# An antibody Fv against a thiamine-binding domain protein

The target, a thiamine-binding protein domain-containing protein from Desulfovibrionales: MNVLAELSIFPMDKGDSLAPYVARAVTIIQQSGLAYTFGPMSTVIEGRWDQVMDVVGRCQADLAADCDRILVYLRLDCRRGREDAIGSKVRSVEAELAGT

The starting Fv: VH: QVQLQQSGPRLVRPSQTLSLTCAISGDSITSDWASWSWIRQSPSRGLEWLGRTFYTSRWKNEYAVSVKSRITVNPDTSRNQFTLQLNSVTPEDTALYYCARRGLGFADRGFDYWGQGTLVTVSS VL: QSALTQPASVSGSPGQSITISCTGTSSDIGLFNQVTWYQQHPDKAPKVLLYYVNKRASGVSSRFSGSKSGNTASLTISGLQAEDQADYHCSSLKRGGKYVFGGGTKLTVL

Modelled complex:
Amino acid sequence: MNVLAELSIFPMDKGDSLAPYVARAVTIIQQSGLAYTFGPMSTVIEGRWDQVMDVVGRCQADLAADCDRILVYLRLDCRRGREDAIGSKVRSVEAELAGT
Amino acid sequence: QVQLQQSGPRLVRPSQTLSLTCAISGDSITSDWASWSWIRQSPSRGLEWLGRTFYTSRWKNEYAVSVKSRITVNPDTSRNQFTLQLNSVTPEDTALYYCARRGLGFADRGFDYWGQGTLVTVSS
Amino acid sequence: QSALTQPASVSGSPGQSITISCTGTSSDIGLFNQVTWYQQHPDKAPKVLLYYVNKRASGVSSRFSGSKSGNTASLTISGLQAEDQADYHCSSLKRGGKYVFGGGTKLTVL
């Protein structure tokens, strides 16, 4: 079963400067080798359930090393028999916009 | 126990391709939680990570910027091994070459298994 | 040159404590908590001592400890012993997902 995850993760105890902490999380996602897209509100990750949950756990564990309070928002779309959900969703909308 | 066994030539001429092989025992090259790297060591530059290959839902390769235009790391699942090819070598590529394993995710403990090393000399 | 700066050599007497520094930038050591230390004896491959800054690998003595502050990571060896004579290498994750290494430090036990 393919999992498409929308993740927002950041510390609540670090004031205004969140970009370094988000960069740590996104780098962990990149190192996992899973397909992902970094967006302005969240990062979308695609893989098996165990792979996605390992990456999410690693992000939280990394921030927990030096953050006292961490907010994690995670939304999951689990779909049997489908891969490349990130690419196909964008292409489907692009096709509708182009009239094809 | 994971073991990495290297093979390949020890002398390569300038402008040729350096080619090394790393055979894996005690683990699978398609392990979900491992990545497979080449690292070299020279007196002038110390240890230098060159690149890796690993499998998640498909094969992924990542290469150091310094060699990206010349390097290929290829997995071979049937032989449970991976190769380094470094094109257009110069004497500056003379080094002790290692293959190494590094875990992914919560399995990451740094480069925890290394091959025996292969001293490659690039000379006319 | 190496991406991370280590002293070329350090020396100490048996029983003393020594510290080896590893200095990077805000794009590697300063940003991430993914510093790894390796010990390398002559003619041998490197061996992991510490990972994630301060976690000891299996079988590594509690005499080895690690820390970081700002852009500098440190390896401390307490109760120095003759067999600690080796080369020591640091590495870090760097922005962009690459691994970088220090130039190495030769430890001499006097």
């Amino acid at each position: 079963m393919n999992v498409l995850a929308e993740l927002s993760i950041f510390p609540m105890d670090k004031g205004d400067s969140l970009a370094p902490y988000v960069a740590r999380a996104v780098t962990i996602i990149q190192q996992s080798g899973l397909a992902y897209t970094f967006g302005p509100m969240s990062t979308v990750i695609e893989g098996r359930w165990d792979q996605v949950m390992d990456v999410v756990g690693r992000c939280q564990a990394d921030l927990a090393a030096d953050c006292d309070r961490i907010l994690v928002y995670l939304r999951l779309d689990c779909r049997r028999g489908r891969e490349d959900a990130i690419g196909s969703k964008v292409r489907s909308v692009e096709a509708e916009l182009a009239g094809t | 126990q994971v073991q990495l066994q290297q093979s390949g030539p020890r002398l390569v001429r300038p402008s040729q391709t350096l080619s090394l092989t790393c055979a894996i025992s005690g683990d699978s090259i398609t392990s979900d939680w491992a990545s497979w790297s080449w690292i070299r060591q020279s007196p002038s530059r110390g240890l230098e990570w060159l690149g890796r290959t690993f499998y998640t839902s498909r094969w992924k390769n990542e290469y150091a910027v310094s060699v990206k235009s010349r390097i290929t790391v290829n997995p071979d699942t049937s032989r449970n091994q991976f190769t380094l090819q470094l094109n257009s070598v110069t004497p500056e590529d003379t080094a002790l070459y290692y293959c190494a394993r590094r875990g992914l995710g919560f399995a990451d403990r740094g480069f925890d298994y290394w091959g025996q090393g292969t001293l490659v000399t690039v000379s006319s | 040159q190496s991406a991370l700066t280590q002293p070329a050599s350090v020396s100490g007497s048996p029983g003393q404590s020594i510290t080896i520094s590893c200095t990077g930038t805000s794009s590697d050591i300063g940003l991430f908590n993914q510093v790894t230390w390796y010990q390398q004896h002559p003619d041998k491959a490197p061996k992991v001592l510490l990972y994630y800054v301060n976690k000891r690998a299996s079988g590594v003595s509690s005499r080895f400890s690690g820390s970081k502050s700002g852009n500098t990571a440190s390896l401390t060896i307490s109760g120095l012993q003759a067999e600690d004579q080796a080369d020591y290498h640091c590495s870090s994750l760097k922005r962009g997902g690459k691994y970088v290494f220090g130039g190495g430090t030769k430890l001499t036990v006097l």

The site is largely helical. The heavy chain covers the target's loop at Gly33 and its helix around Asp54, while the light chain meets target Arg24, Thr27 and Arg58. Both reach target Gln31.

Binder residues are marked heavy-chain or light-chain; all others are the target's. Numbering is sequential along each chain. All structures and binding changes here come from computation, with nothing measured at the bench. Each design modifies the incumbent, the best so far, and is compared with it.

## CDR-H3 and CDR-L1 against the helices

Problem: What do heavy-chain G105W and light-chain L31Y do together?

Solution: Predicted affinity decreases sharply. Heavy-chain Gly105 grazes Asp54 and Arg58, and light-chain Leu31 rests against Pro20 and Arg24. Larger rings may crowd these spots, but the variant cannot be placed reliably, and neither replacement can be blamed alone.

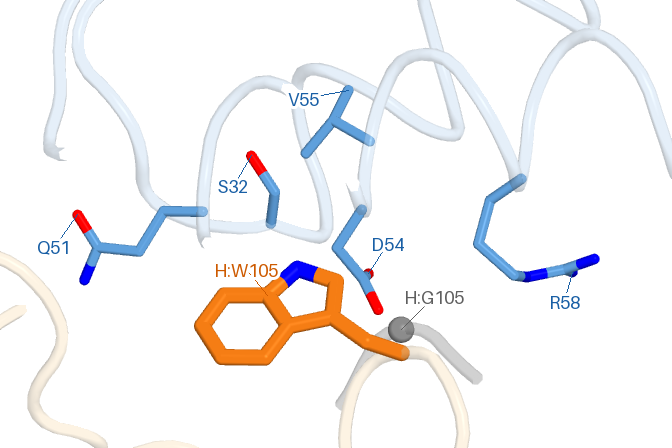
Heavy-chain G105W is overlaid on the incumbent's pose near target Asp54 and Arg58, with the old side chain gray, the new orange and target residues blue. These views use one predicted model apiece and draw its polar contacts as dashes; the discussion ignores those that don't recur across predictions.

Problem: How does heavy-chain F106W fare?

Solution: It underperforms in silico. The phenylalanine lies against Gly57, Arg58 and Ala61. Tryptophan may be too bulky for this patch, though its position is uncertain.

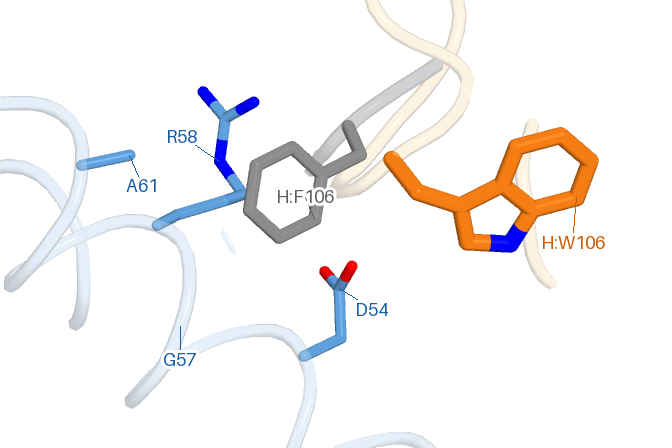
Heavy-chain F106W is shown with target Gly57, Arg58 and Ala61.

Problem: What follows from light-chain F32Y and Q34L?

Solution: The modelled interaction gets much weaker. Light-chain Phe32 covers Arg24 and Thr27, while light-chain Gln34 skims Ile28, Gln31, Arg58 and Asp62. Both replacements alter polarity, but without a trustworthy structure the cause stays open.

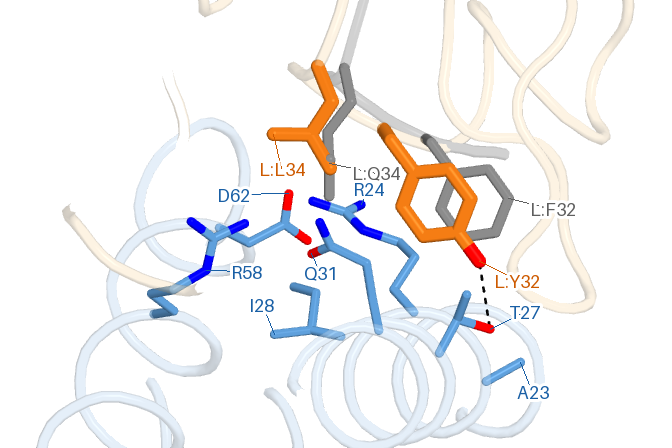
Light-chain F32Y and Q34L appear with target Arg24, Thr27, Gln31 and Arg58.

## CDR-H2 and the neighbouring loops

Problem: What is the effect of heavy-chain R52S?

Solution: It is predicted to weaken binding. The arginine hydrogen-bonds to the Gln31 backbone. Serine is probably too short to do so, although the new complex is uncertain.

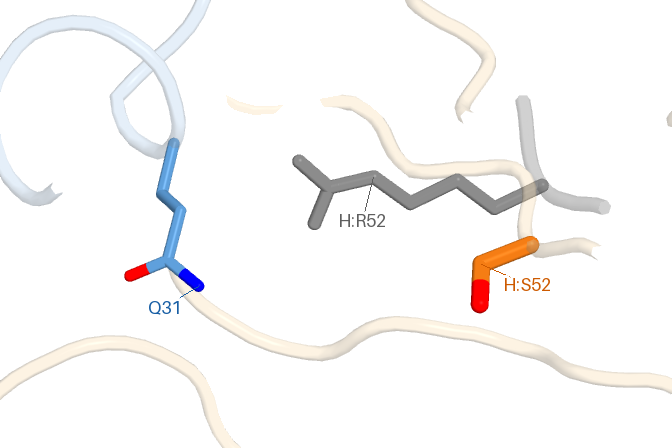
Heavy-chain R52S is shown with target Gln31.

Problem: How do heavy-chain T56R and light-chain F32G fare together?

Solution: The pair is predicted to be deleterious. Heavy-chain Thr56 only brushes Ser32, Gly33, Leu34 and Gln51, whereas light-chain Phe32 leans on Arg24 and Thr27. One position gains a charge and the other loses a ring; no dependable pose emerges, and this design cannot separate the effects.

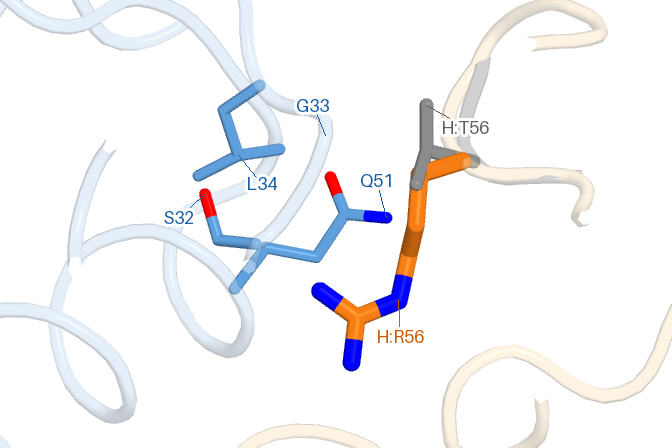
Heavy-chain T56R is overlaid on the incumbent's pose near target Ser32, Gly33 and Leu34.

Problem: What does light-chain N33I do in CDR-L1?

Solution: Predicted affinity decreases greatly. The asparagine sits at the edge of Arg24, Asp62, Ala65 and Asp66. Isoleucine may suit these mostly charged neighbours poorly, but its placement is unreliable.

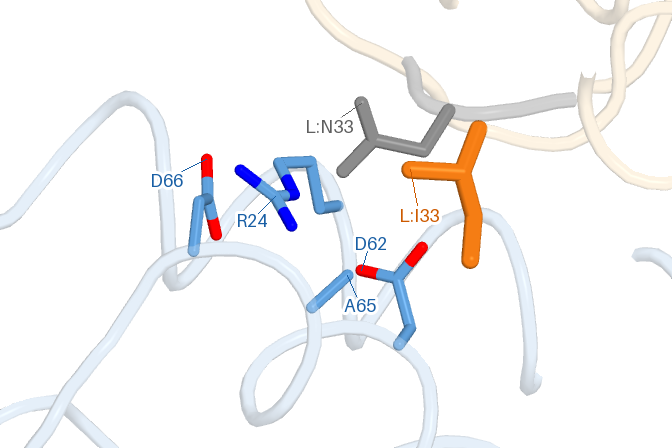
Light-chain N33I appears with target Arg24, Asp62 and Asp66.

Problem: And light-chain N33P?

Solution: It underperforms badly in silico, with no credible pose. Proline also removes the polar amide near Asp62, and may distort the loop.

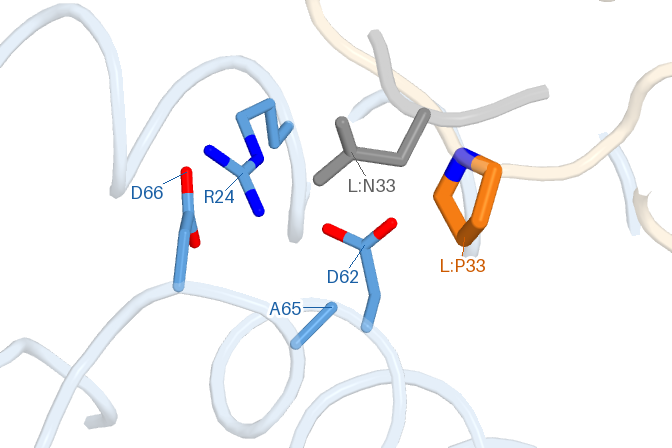
Light-chain N33P appears with target Arg24, Asp62 and Asp66.

Problem: What happens with heavy-chain F106R?

Solution: The modelled interaction gets weaker. A flexible cation replaces the ring beside Gly57, Arg58 and Ala61. Lost nonpolar packing or repulsion from Arg58 could explain this, though the geometry is unresolved.

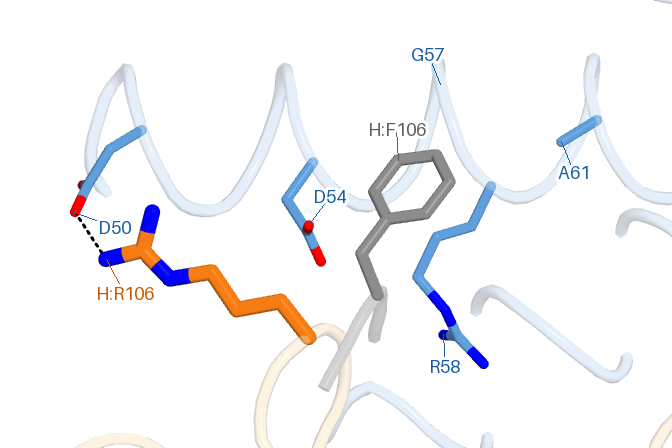
Heavy-chain F106R is shown with target Asp54, Gly57, Arg58 and Ala61.

Problem: What does heavy-chain T56R do alone?

Solution: It is predicted to strengthen binding, giving a new incumbent. Where threonine made only glancing contact, the longer arginine hydrogen-bonds to the Ser32 backbone. Heavy-chain Asp32 gains a hydrogen bond to Gln51, and heavy-chain Lys60 one to the Gly33 backbone. This points to light-chain F32G as the liability in the earlier pair.

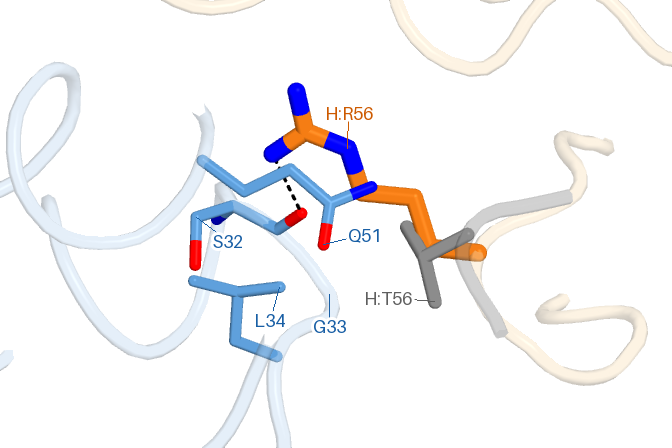
Heavy-chain T56R is shown with target Ser32, Gly33 and Leu34.

## The heavy chain around target Ser32 and Asp54

Problem: How does heavy-chain G105L compare?

Solution: Predicted affinity decreases. Leucine contacts Ser32, Asp54, Val55 and Arg58, where glycine hardly engaged. However, the new hydrogen bonds to Gln51 and Gly33 disappear, as does light-chain Asn33's contact with Ala65. Bulk here may shift the wider interface, consistent with the design containing G105W.

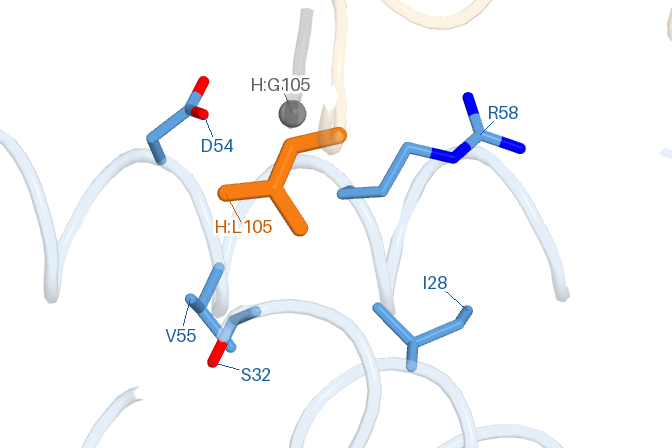
Heavy-chain G105L appears with target Ser32, Asp54, Val55 and Arg58.

Problem: What comes of heavy-chain L104S with F106L?

Solution: The pair is predicted to be neutral, so the incumbent stays. Heavy-chain position 104 trades a faint contact with Gln31 for faint ones with Ser32 and Asp54. Heavy-chain Leu106 keeps the incumbent's backbone hydrogen bond to Asp54 and still meets Gly57 and Arg58, while its packing shifts from Ala61 to Asp54. A ring seems dispensable in this combination.

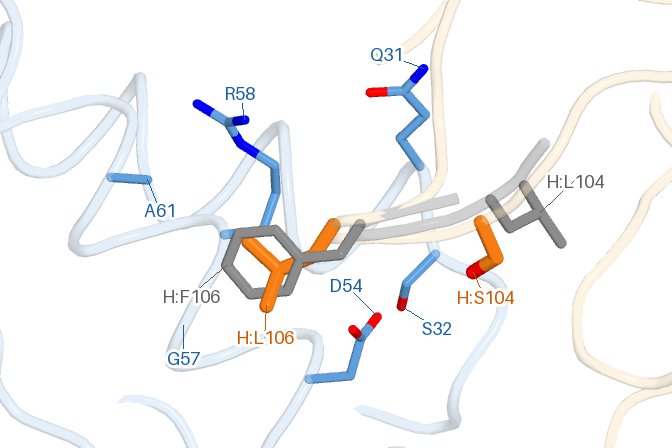
Heavy-chain L104S and F106L appear with target Ser32, Asp54, Gly57 and Arg58.

Problem: What comes of heavy-chain F54L with L104I?

Solution: The modelled interaction gets much stronger, and both replacements are kept. In CDR-H2, heavy-chain Leu54 rests on Gly33 as phenylalanine did. In CDR-H3, heavy-chain Ile104 settles against Ser32, whereas leucine only grazed Gln31.

Heavy-chain Arg56 gains contact with Gly33, and the light-chain Gly96 backbone bonds to Gln30, while hydrogen bonds to Gln51 and the Gln31 backbone and the Ala65 contact are lost. A better nonpolar fit is plausible, but neither replacement can take the credit alone.

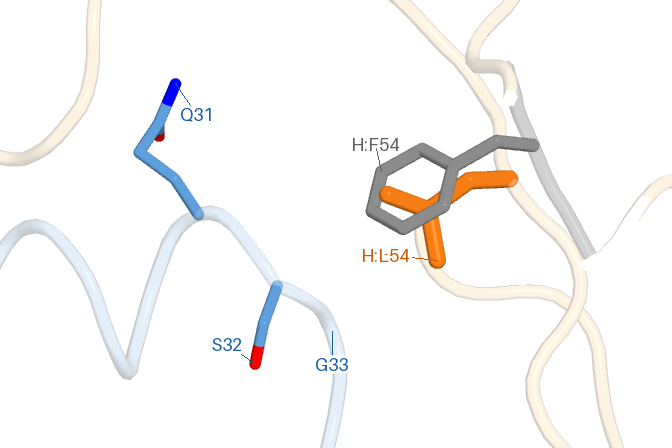
Heavy-chain F54L is shown with target Gln31, Ser32 and Gly33.

## The light chain along the helices

Problem: What does light-chain Y99H do in CDR-L3?

Solution: It outperforms the incumbent in silico and takes its place. The smaller histidine retains tyrosine's hydrogen bond to Gln31, perhaps leaving its neighbours more room. Heavy-chain Arg52 now lies against Gln31 and bonds to its backbone again, and heavy-chain Asp32 regains Gln51. Light-chain Leu93 loses contact with Thr27, and light-chain Gly96 its bond to Gln30.

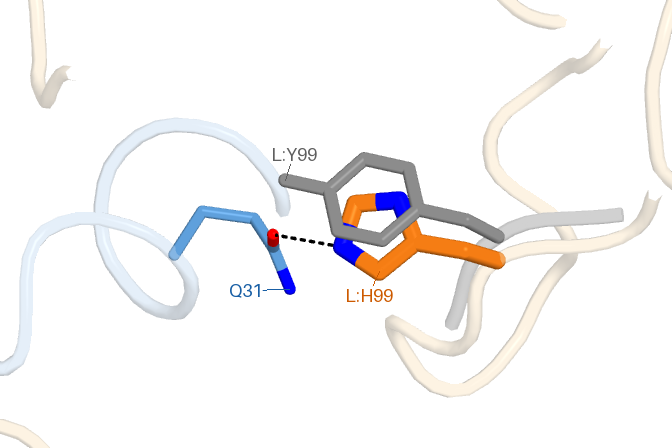
Light-chain Y99H is shown with target Gln31.

Problem: What does light-chain F32G do alone?

Solution: It is predicted to be strongly deleterious. The ring spans Arg24 and Thr27, but glycine scarcely reaches Arg24. Light-chain Leu93 returns to Thr27, apparently without making up for the missing surface.

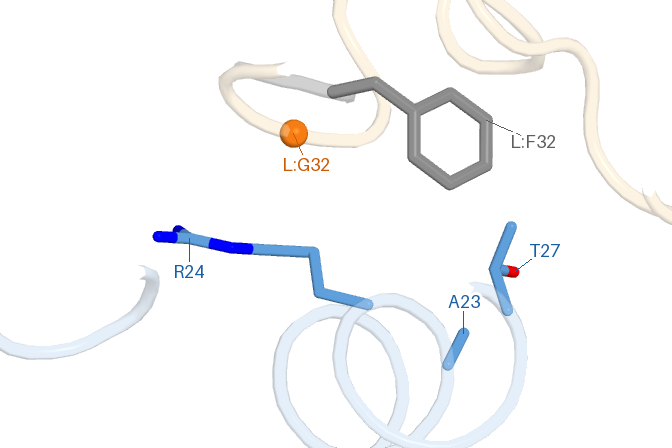
Light-chain F32G appears with target Ala23, Arg24 and Thr27.

Problem: How does light-chain Y52Q fare in CDR-L2?

Solution: Predicted affinity decreases. Tyrosine lies along Arg58 and hydrogen-bonds to both Arg58 and Asp62; glutamine merely brushes Arg58. Light-chain Asn33 gains a bond to Asp66, but heavy-chain Arg52 loses Gln31 and heavy-chain Glu62 loses its bond to Gln30.

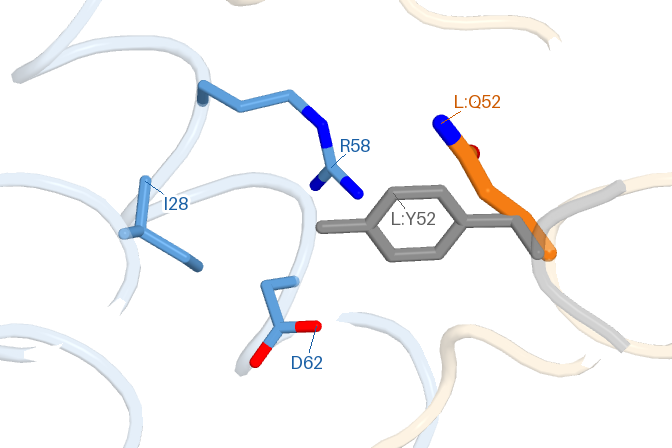
Light-chain Y52Q appears with target Ile28, Arg58 and Asp62.

Problem: What about a negative charge, light-chain Y52E?

Solution: It is predicted to weaken binding. Glutamate forms a salt bridge with Arg58, which seemingly cannot replace the ring's packing and the bond to Asp62. Light-chain contacts with Thr27 and Gln30 return, while heavy-chain contacts with Gln31 and Gln51 are lost.

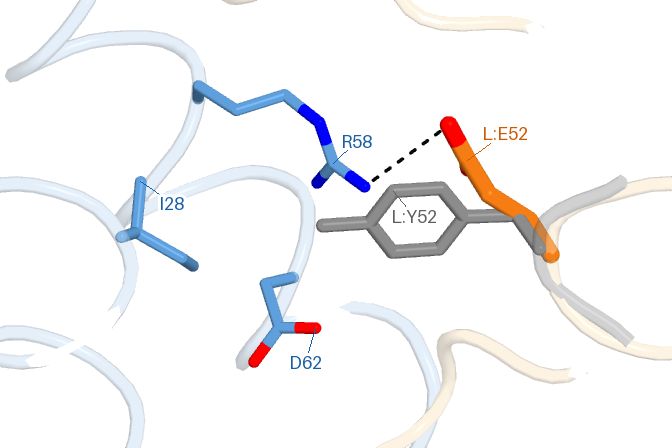
Light-chain Y52E appears with target Ile28, Arg58 and Asp62.

Problem: And a positive charge, light-chain Y52R?

Solution: This also underperforms in silico. It puts a like charge beside Arg58, and heavy-chain Arg52 again loses Gln31. Since neutral, acidic and basic replacements all fall short, losing tyrosine's ring and hydroxyl is the likely common cause.

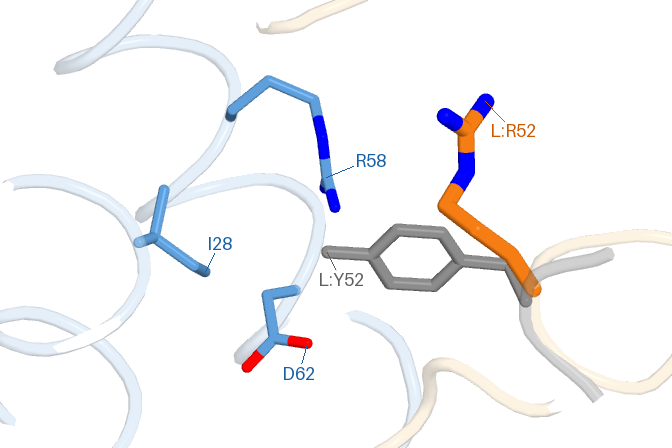
Light-chain Y52R appears with target Ile28, Arg58 and Asp62.

Problem: What does light-chain N33I do in the present incumbent?

Solution: The modelled interaction gets weaker. Asparagine here hydrogen-bonds to the Asp62 backbone; isoleucine touches Asp62 without that bond, and heavy-chain Arg52 loses its packing against Gln31. As with the earlier isoleucine and proline, the missing amide probably matters.

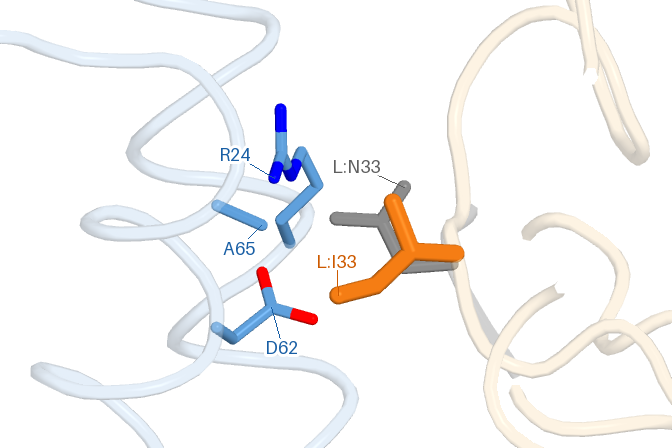
Light-chain N33I appears with target Arg24, Asp62 and Ala65.

## The whole interface

The best design carries heavy-chain F54L, T56R and L104I with light-chain Y99H. It far outperforms the start in silico, and its interface is predicted with confidence.

Its sequence: VH: QVQLQQSGPRLVRPSQTLSLTCAISGDSITSDWASWSWIRQSPSRGLEWLGRTLYRSRWKNEYAVSVKSRITVNPDTSRNQFTLQLNSVTPEDTALYYCARRGIGFADRGFDYWGQGTLVTVSS VL: QSALTQPASVSGSPGQSITISCTGTSSDIGLFNQVTWYQQHPDKAPKVLLYYVNKRASGVSSRFSGSKSGNTASLTISGLQAEDQADYHCSSLKRGGKHVFGGGTKLTVL

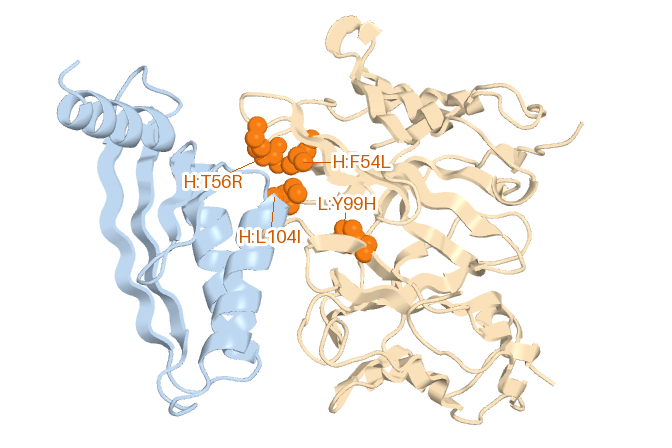
The final complex shows the target in pale blue and the binder in pale orange, with side chains that differ from the start as orange spheres.

Around target residues 31 to 34, the predictions favor long hydrogen-bond donors that reach the backbone: heavy-chain Arg52, Arg56 and Lys60. Beside them they favor the aliphatic heavy-chain pair Leu54 and Ile104, and a compact polar ring, light-chain His99, at Gln31.

Along the helices, they favor aromatic light-chain Phe32 over Arg24 and Thr27, light-chain Tyr52 at Arg58 and Asp62, and polar light-chain Asn33 at the Asp62 backbone. Heavy-chain position 106 suits a moderately sized hydrophobic side chain. Heavy-chain Asp32 pairs with Arg48, and heavy-chain Trp33 covers Asp50, Gln51 and Asp54, though neither is varied here.

The predictions disfavor bulk at heavy-chain 105, tryptophan or arginine at heavy-chain 106, shortening heavy-chain Arg52, and removing the rings at light-chain 32 and 52 or the amide at light-chain 33. An added contact or salt bridge is best judged alongside what the rest of the modelled interface loses.